The starting design is a nanobody directed at a plasmid stabilization protein from unclassified Ignavibacteria, and it lies across a strand and the neighbouring helices of that target. The structures here are computed, and every gain or loss in binding is a prediction rather than a measurement.

The target sequence, possibly one domain of the protein: MKVELRKSAIKDLEKIHPSIKQRIVLALFSLENFPNVPNLKRLVNFDYAYRMRVGDYRILFDNMDNTIFVARIINRKDSYKKK

The starting nanobody: QVQLVESGGGPVEAGGSLRLSCAASGRTDGIFMMAWFRQAPGKEREFLSVLYLHTDGTSIADSVKGRFTMSRDPAKITVYLQMNGLKPEDTAVYYCAASKGISRKSTRRPDLYDDWGQGTQVTVSS

Predicted complex (target, then binder):
Amino acid sequence: MKVELRKSAIKDLEKIHPSIKQRIVLALFSLENFPNVPNLKRLVNFDYAYRMRVGDYRILFDNMDNTIFVARIINRKDSYKKK
Amino acid sequence: QVQLVESGGGPVEAGGSLRLSCAASGRTDGIFMMAWFRQAPGKEREFLSVLYLHTDGTSIADSVKGRFTMSRDPAKITVYLQMNGLKPEDTAVYYCAASKGISRKSTRRPDLYDDWGQGTQVTVSS
């Protein structure tokens, strides 16, 4: 499974504190094994198909043509504001 | 479209040092990984090192560990390969490569990198 970050996710990642960023990058690596990843949830009626939880953060992504496109990496307190 | 331009190669005596540079330009905002490979005449491309641009994490091949170090310019998409203690067997064309993909399993495979530089020749004399 190929994994890529959209520009929005890259910008999100750049703003994340270095102490948490390593954990998030490890989680991004794990998406190579999709759908066999921890803390995965299929989303209904949302802009993105999947969510993976990493501490206080949520990784939001789609799977299209055997490629994972990571769209956002956001704090859980902000996740509902996307609507 | 990403353009990669290597520089810093050339002749060097055994035991010497060189620092290679690779500058990326064009649509660079999607690049997550940059890597160094080399290819000696008649041999397959050999992985040397990878750097993850957004975390500055690196990995280096065991064959050059302790002699080669990969780093980057924090202000732009430029990576470096510092090569110390050079040996005649280090003679090769050194290539820079870039990928939008995120991988730990397959970073050593050339086919995971879509963008490559032209290469820079390193020649180590005895």

Residues are numbered sequentially along each chain, without an antibody numbering scheme. In CDR3, Ile102 forms a backbone hydrogen bond with target Val3 and nestles among the target's Val3, Leu5, Leu28 and Phe29. The binder's Ser103, Arg104 and Lys105 gather around target Glu32 and Asn33, while Lys100 meets target Glu4 and Asp114 pairs with target Lys2. In CDR1, Asp29 makes a salt bridge to target Lys7, and Phe32 rests on target Leu5. CDR2 covers the helices with Tyr52, His54 and Thr55. Each variant is built from and compared with the reference, the best design up to that point.

The first variant has tyrosine in place of His54, which lies against target Ile10. The modelled interaction gets stronger, and this becomes the reference. Tyr54 reaches target Leu13, and binder Phe32 shifts from the target's Leu5 to its Val25 and Phe29. The larger ring probably suits this hydrophobic surface, enough to offset losing the Asp29 salt bridge and the contact of Thr55 with target Lys21.

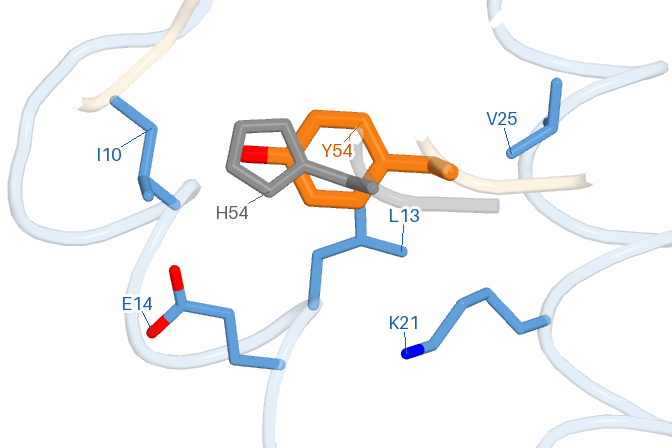
Tyrosine (new, orange) in place of His54 (old, gray), with target Ile10, Leu13, Lys21 and Val25 in blue. In every panel, a dashed line is a polar contact in that particular model; a bond that most other predictions lack is treated as absent in the text.

Next come glutamine in place of Phe32, now against target Val25 and Phe29, and arginine in place of Lys100, which grazes target Val3 and Glu4. Predicted affinity is far lower, and the nanobody has no reliable placement. Removing a ring from a hydrophobic contact is a plausible cause, although the pair does not separate the two effects.

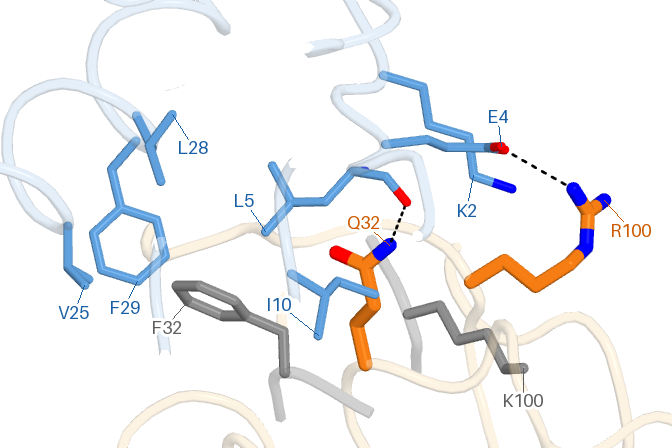
Glutamine in place of Phe32 and arginine in place of Lys100, with target Glu4, Val25 and Phe29.

Glutamine in place of Phe32 is then combined with serine in place of Gly101, a CDR3 residue that brushes target Val3 and Glu4. The pair is expected to hurt. Gln32 settles on target Leu5 and Ser101 on target Lys2, the Asp29 salt bridge returns, and Tyr54 moves from target Leu13 to Ile10. These contacts apparently fail to repay the loss of the phenylalanine's packing.

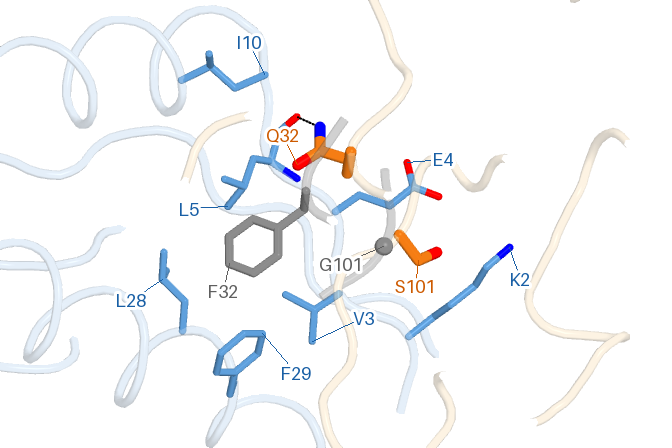
Glutamine in place of Phe32 and serine in place of Gly101, with target Lys2, Val3, Leu5 and Phe29.

Another variant carries tryptophan in place of Lys100, at the edge of the target strand, and methionine in place of Arg104, which leans on target Phe29 and hydrogen-bonds through its backbone to target Glu32. The modelled interaction gets much weaker, leaving the binding position uncertain. Both mutations remove a positive charge near a target glutamate, which may be the cost.

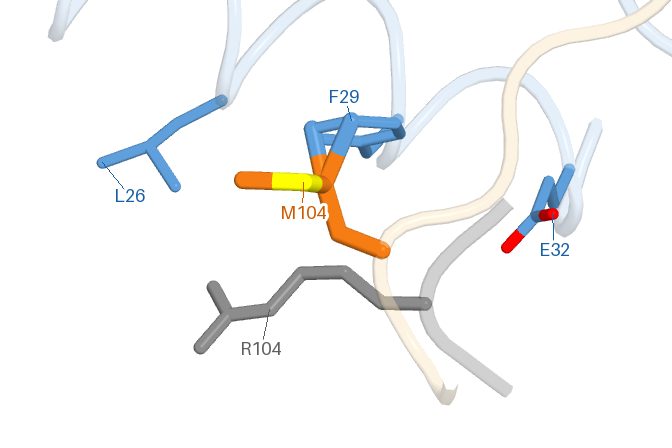
Methionine in place of Arg104, with target Leu26, Phe29 and Glu32.

Phenylalanine in place of Tyr54, which touches target Leu13, is paired with leucine in place of Ser103, a hydrogen-bond partner of target Glu32. This is predicted to diminish binding sharply, and no dependable complex emerges. Each mutation removes a hydroxyl. Leucine cannot replace the serine's side-chain bond and may crowd the glutamate, but either change could be responsible.

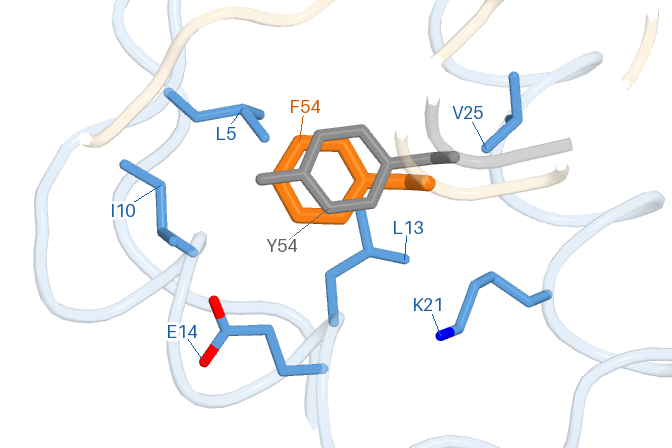
Phenylalanine in place of Tyr54, with target Ile10, Leu13 and Val25.

Glutamine in place of Phe32 now appears alone, at the contact with target Val25 and Phe29. It is far inferior by the score, with no well-defined docking. Here the loss belongs to one mutation, suggesting that this reference relies on the ring to cover the hydrophobic patch.

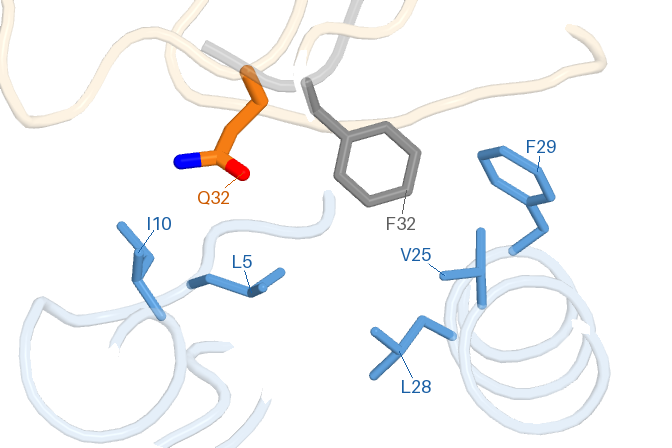
Glutamine in place of Phe32, with target Leu5, Val25, Leu28 and Phe29.

The next variant has serine in place of Gly30, a CDR1 residue just within reach of target Ile10, and lysine in place of Tyr52, which lies against target Phe29. Predicted affinity is much lower, and the arrangement of the chains is unresolved. A flexible, charged lysine is probably a poor substitute for ring-to-ring contact, though the glycine's flexibility may matter too.

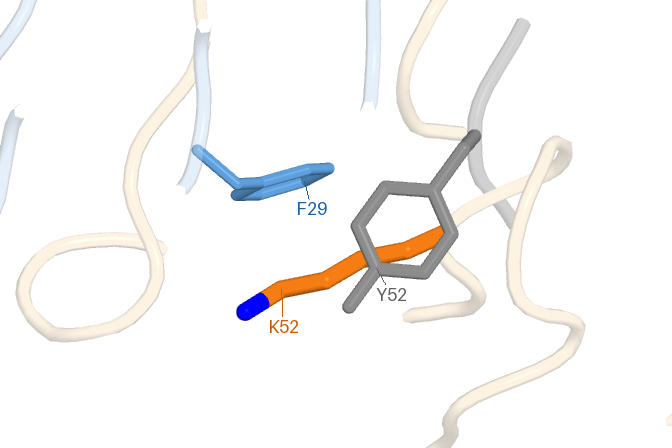
Lysine in place of Tyr52, with target Phe29.

Isoleucine in place of Gly30, near target Ile10, comes with phenylalanine in place of Arg104, beside target Phe29 and Glu32. The combination is expected to hurt badly, and the model finds no convincing fit. The branched isoleucine may strain CDR1, or the lost charge may matter near the glutamate.

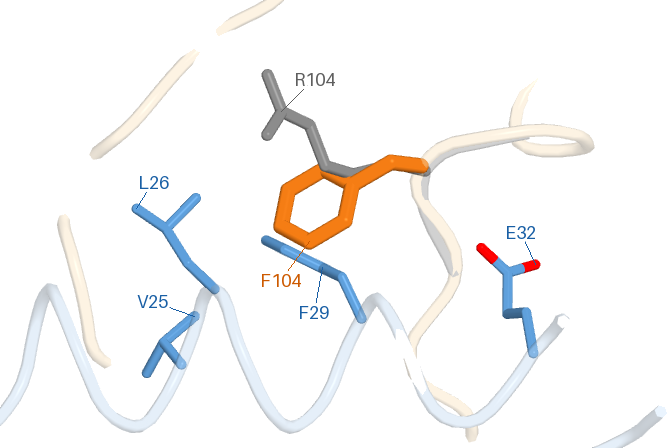
Phenylalanine in place of Arg104, laid onto the reference's pose, with target Val25, Phe29 and Glu32.

Glutamine in place of Phe32, still against target Val25 and Phe29, is next joined by leucine in place of Thr55, which touches target Val25. Together they are predicted to boost binding, and both enter the reference. Leu55 covers target Val25 and Phe29, while Gln32 lies on target Leu5 and hydrogen-bonds to its backbone. Asp29 regains its salt bridge to target Lys7, and Tyr54 returns from target Leu13 to Ile10.

The likely explanation is a handover: leucine takes on the phenylalanine's hydrophobic role, freeing position 32 for a polar contact with the strand. A mutation that is costly alone can thus belong to a favorable pair.

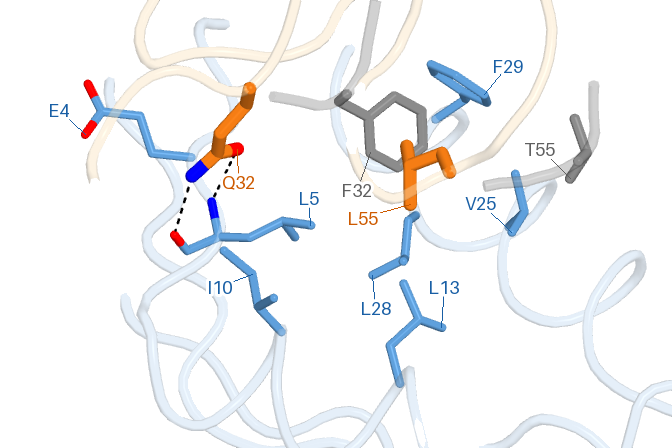
Glutamine in place of Phe32 and leucine in place of Thr55, with target Leu5, Val25 and Phe29.

From this reference, one variant takes glutamate in place of Leu55, over target Val25 and Phe29, and asparagine in place of Lys100, which skims target Glu4. The modelled interaction gets far weaker and has no settled geometry. Burying a carboxylate against nonpolar side chains is usually expensive, and the lysine's loss may add to the penalty.

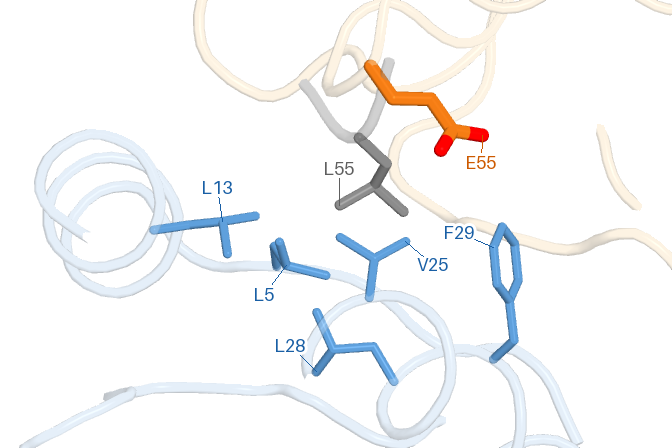
Glutamate in place of Leu55, with target Val25, Leu28 and Phe29.

Two neighbours then change together, with phenylalanine in place of Arg104 and arginine in place of Lys105. The old arginine contacts target Phe29 and Glu32, and the old lysine rests on target Glu32 and hydrogen-bonds to target Asn33. Predicted affinity is far lower, with no trustworthy placement. As in the earlier variants with an uncharged residue at 104, the missing charge is a suspect, but a second mutation clouds the reading.

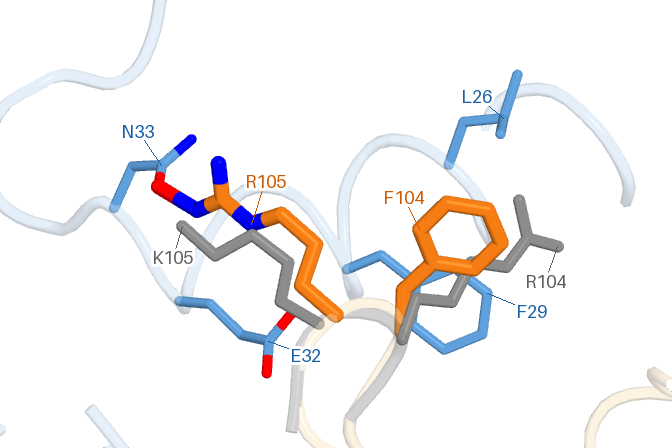
Phenylalanine in place of Arg104 and arginine in place of Lys105, with target Phe29, Glu32 and Asn33.

Arginine in place of Lys100, beside target Glu4, accompanies leucine in place of Ile102, which sits among target Val3, Leu5, Leu28 and Phe29. The variant is inferior by the score. Leu102 keeps the backbone hydrogen bond to target Val3 but loses touch with target Leu5. Arg100 stays peripheral, and Leu55 gains target Leu13. Isoleucine's branching may fit this pocket better, although the arginine could share the blame.

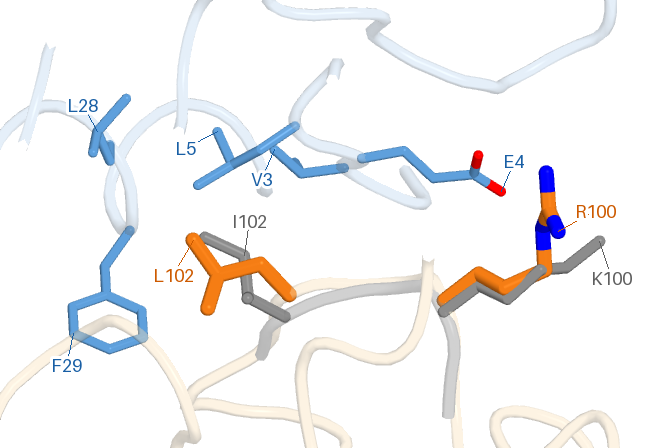
Leucine in place of Ile102 and arginine in place of Lys100, with target Val3, Glu4, Leu5, Leu28 and Phe29.

Glutamine in place of Leu55, on target Val25 and Phe29, is combined with glycine in place of Ser106, which lightly contacts target Glu32. These mutations are predicted to diminish binding greatly, and the docking becomes uncertain. Since glutamine is neutral, polarity alone may be unwelcome on this patch. Glycine could also loosen CDR3.

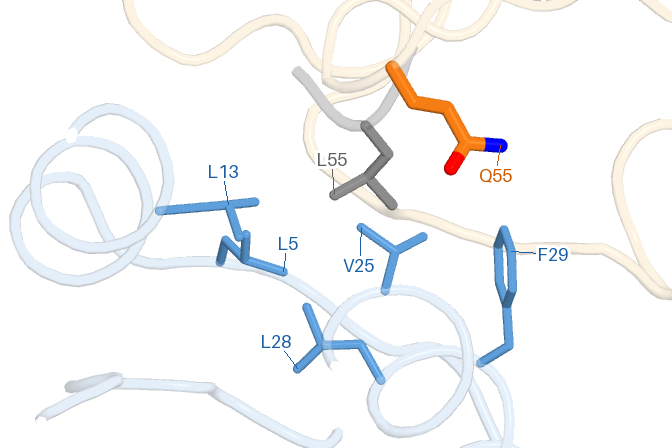
Glutamine in place of Leu55, with target Val25, Leu28 and Phe29.

The following variant has alanine in place of both Tyr52, against target Phe29, and Ser103, bonded to target Glu32. It is expected to hurt severely, and no credible binding mode remains. Trimming these side chains presumably removes an aromatic contact and a hydrogen bond at once, and their separate costs are unknown.

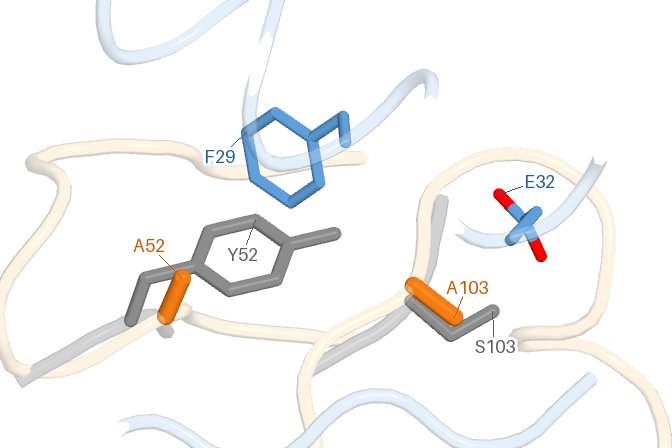
Alanine in place of Tyr52 and Ser103, with target Phe29 and Glu32.

Leucine in place of Gly57, a CDR2 residue with no steady target contact, comes with lysine in place of Arg104, beside target Phe29 and Glu32. Predicted affinity is higher, and the reference adopts both. Leu57 reaches target Phe29, and Lys104 preserves the arginine's contacts and charge, while Ile102 loses touch with target Leu28. Extra burial of the target's ring is a likely reason, though neither mutation is tested alone.

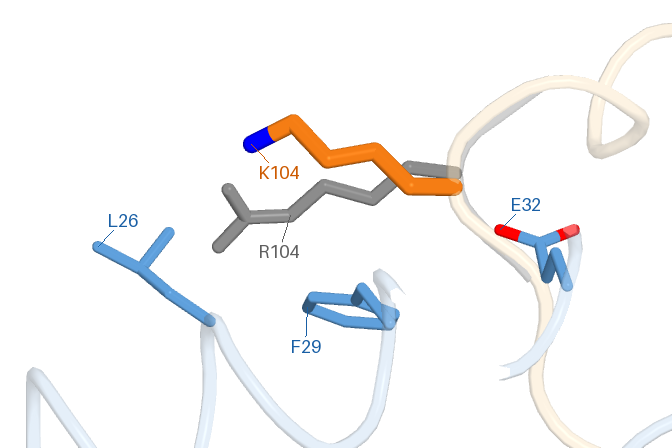
Lysine in place of Arg104, with target Leu26, Phe29 and Glu32.

Next are tryptophan in place of Asp29 and threonine in place of Asp56. In the reference, these aspartates form salt bridges with target Lys7 and Lys21, respectively. The modelled interaction gets weaker. Neither new residue holds a steady contact, so two charge pairs appear to be lost without compensation.

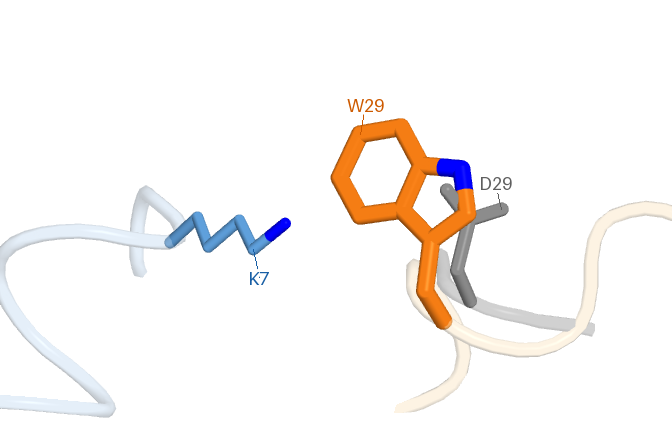
Tryptophan in place of Asp29, with target Lys7.

Serine in place of Gly101, which brushes target Lys2, Val3 and Glu4, is paired with glutamine in place of Leu112, a CDR3 residue without steady target contact. This is expected to help, and the variant becomes the reference. Ser101 remains a glancing contact, Gln112 stays clear of the target, and Gln32 gains contact with target Glu4. The contacts do little to explain the gain, which may come from the shape of the loop.

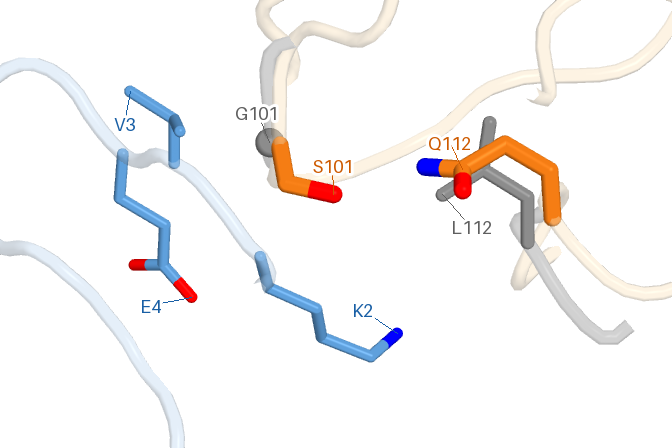
Serine in place of Gly101 and glutamine in place of Leu112, with target Lys2, Val3 and Glu4.

A single mutation follows, histidine in place of Ser101, alongside target Lys2, Val3 and Glu4. Predicted affinity is about the same, so the serine stays. His101 lies more fully against target Lys2 and Val3, suggesting that this position has room for a larger residue but gains little from it.

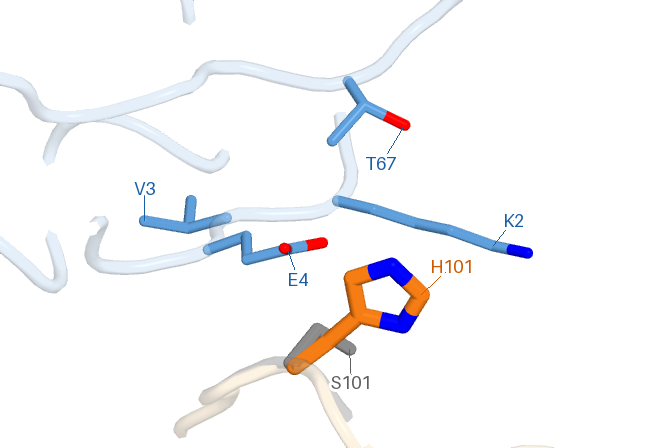
Histidine in place of Ser101, with target Lys2, Val3 and Glu4.

Tryptophan in place of Tyr52, against target Phe29, is combined with leucine in place of Ser106, at the fringe of target Glu32. The modelled interaction is essentially unchanged, and the reference stands. Trp52 keeps the aromatic contact, and Leu106 grazes target Met1 and Lys2. Lys100 and Ser101 engage the target strand more closely, but Ile102 loses target Phe29 and Ser103 loses its bond to target Glu32. The gains and losses seem to cancel.

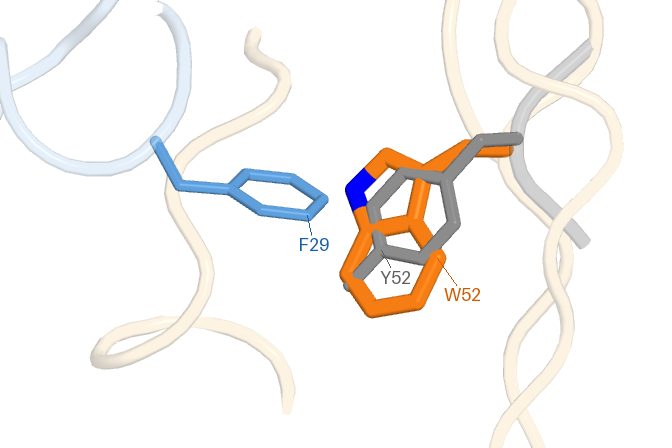
Tryptophan in place of Tyr52, with target Phe29.

The best design overall therefore carries Gln32, Tyr54, Leu55, Leu57, Ser101, Lys104 and Gln112. It is far superior to the start by the score, and its interface is predicted with confidence.

Its sequence: QVQLVESGGGPVEAGGSLRLSCAASGRTDGIQMMAWFRQAPGKEREFLSVLYLYLDLTSIADSVKGRFTMSRDPAKITVYLQMNGLKPEDTAVYYCAASKSISKKSTRRPDQYDDWGQGTQVTVSS

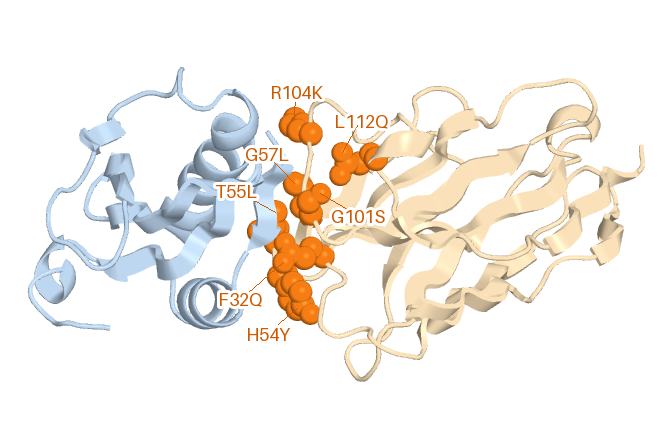
The final complex, with the target in pale blue, the binder in pale orange and the side chains that differ from the start as orange spheres.

The predictions favor a binder that surrounds target Phe29 and covers the nonpolar surface beside it. That means an aromatic residue at binder position 52, leucines at 55 and 57, and tyrosine at 54 near target Ile10. Along the target strand, they favor isoleucine at 102, bonded to the backbone of target Val3, and glutamine at 32, bonded to that of target Leu5, provided Leu55 covers the patch that Phe32 leaves.

Around this core, the favored designs keep aspartates at 29 and 56 opposite target Lys7 and Lys21. They also keep Ser103, a positive residue at 104 and Lys105 near target Glu32 and Asn33. The predictions argue against glutamate or glutamine at 55, lysine or alanine at 52, uncharged hydrophobic residues at 104, and removing both salt bridges. Most of these warnings come from paired mutations, so they apply more firmly to the combinations than to any single residue.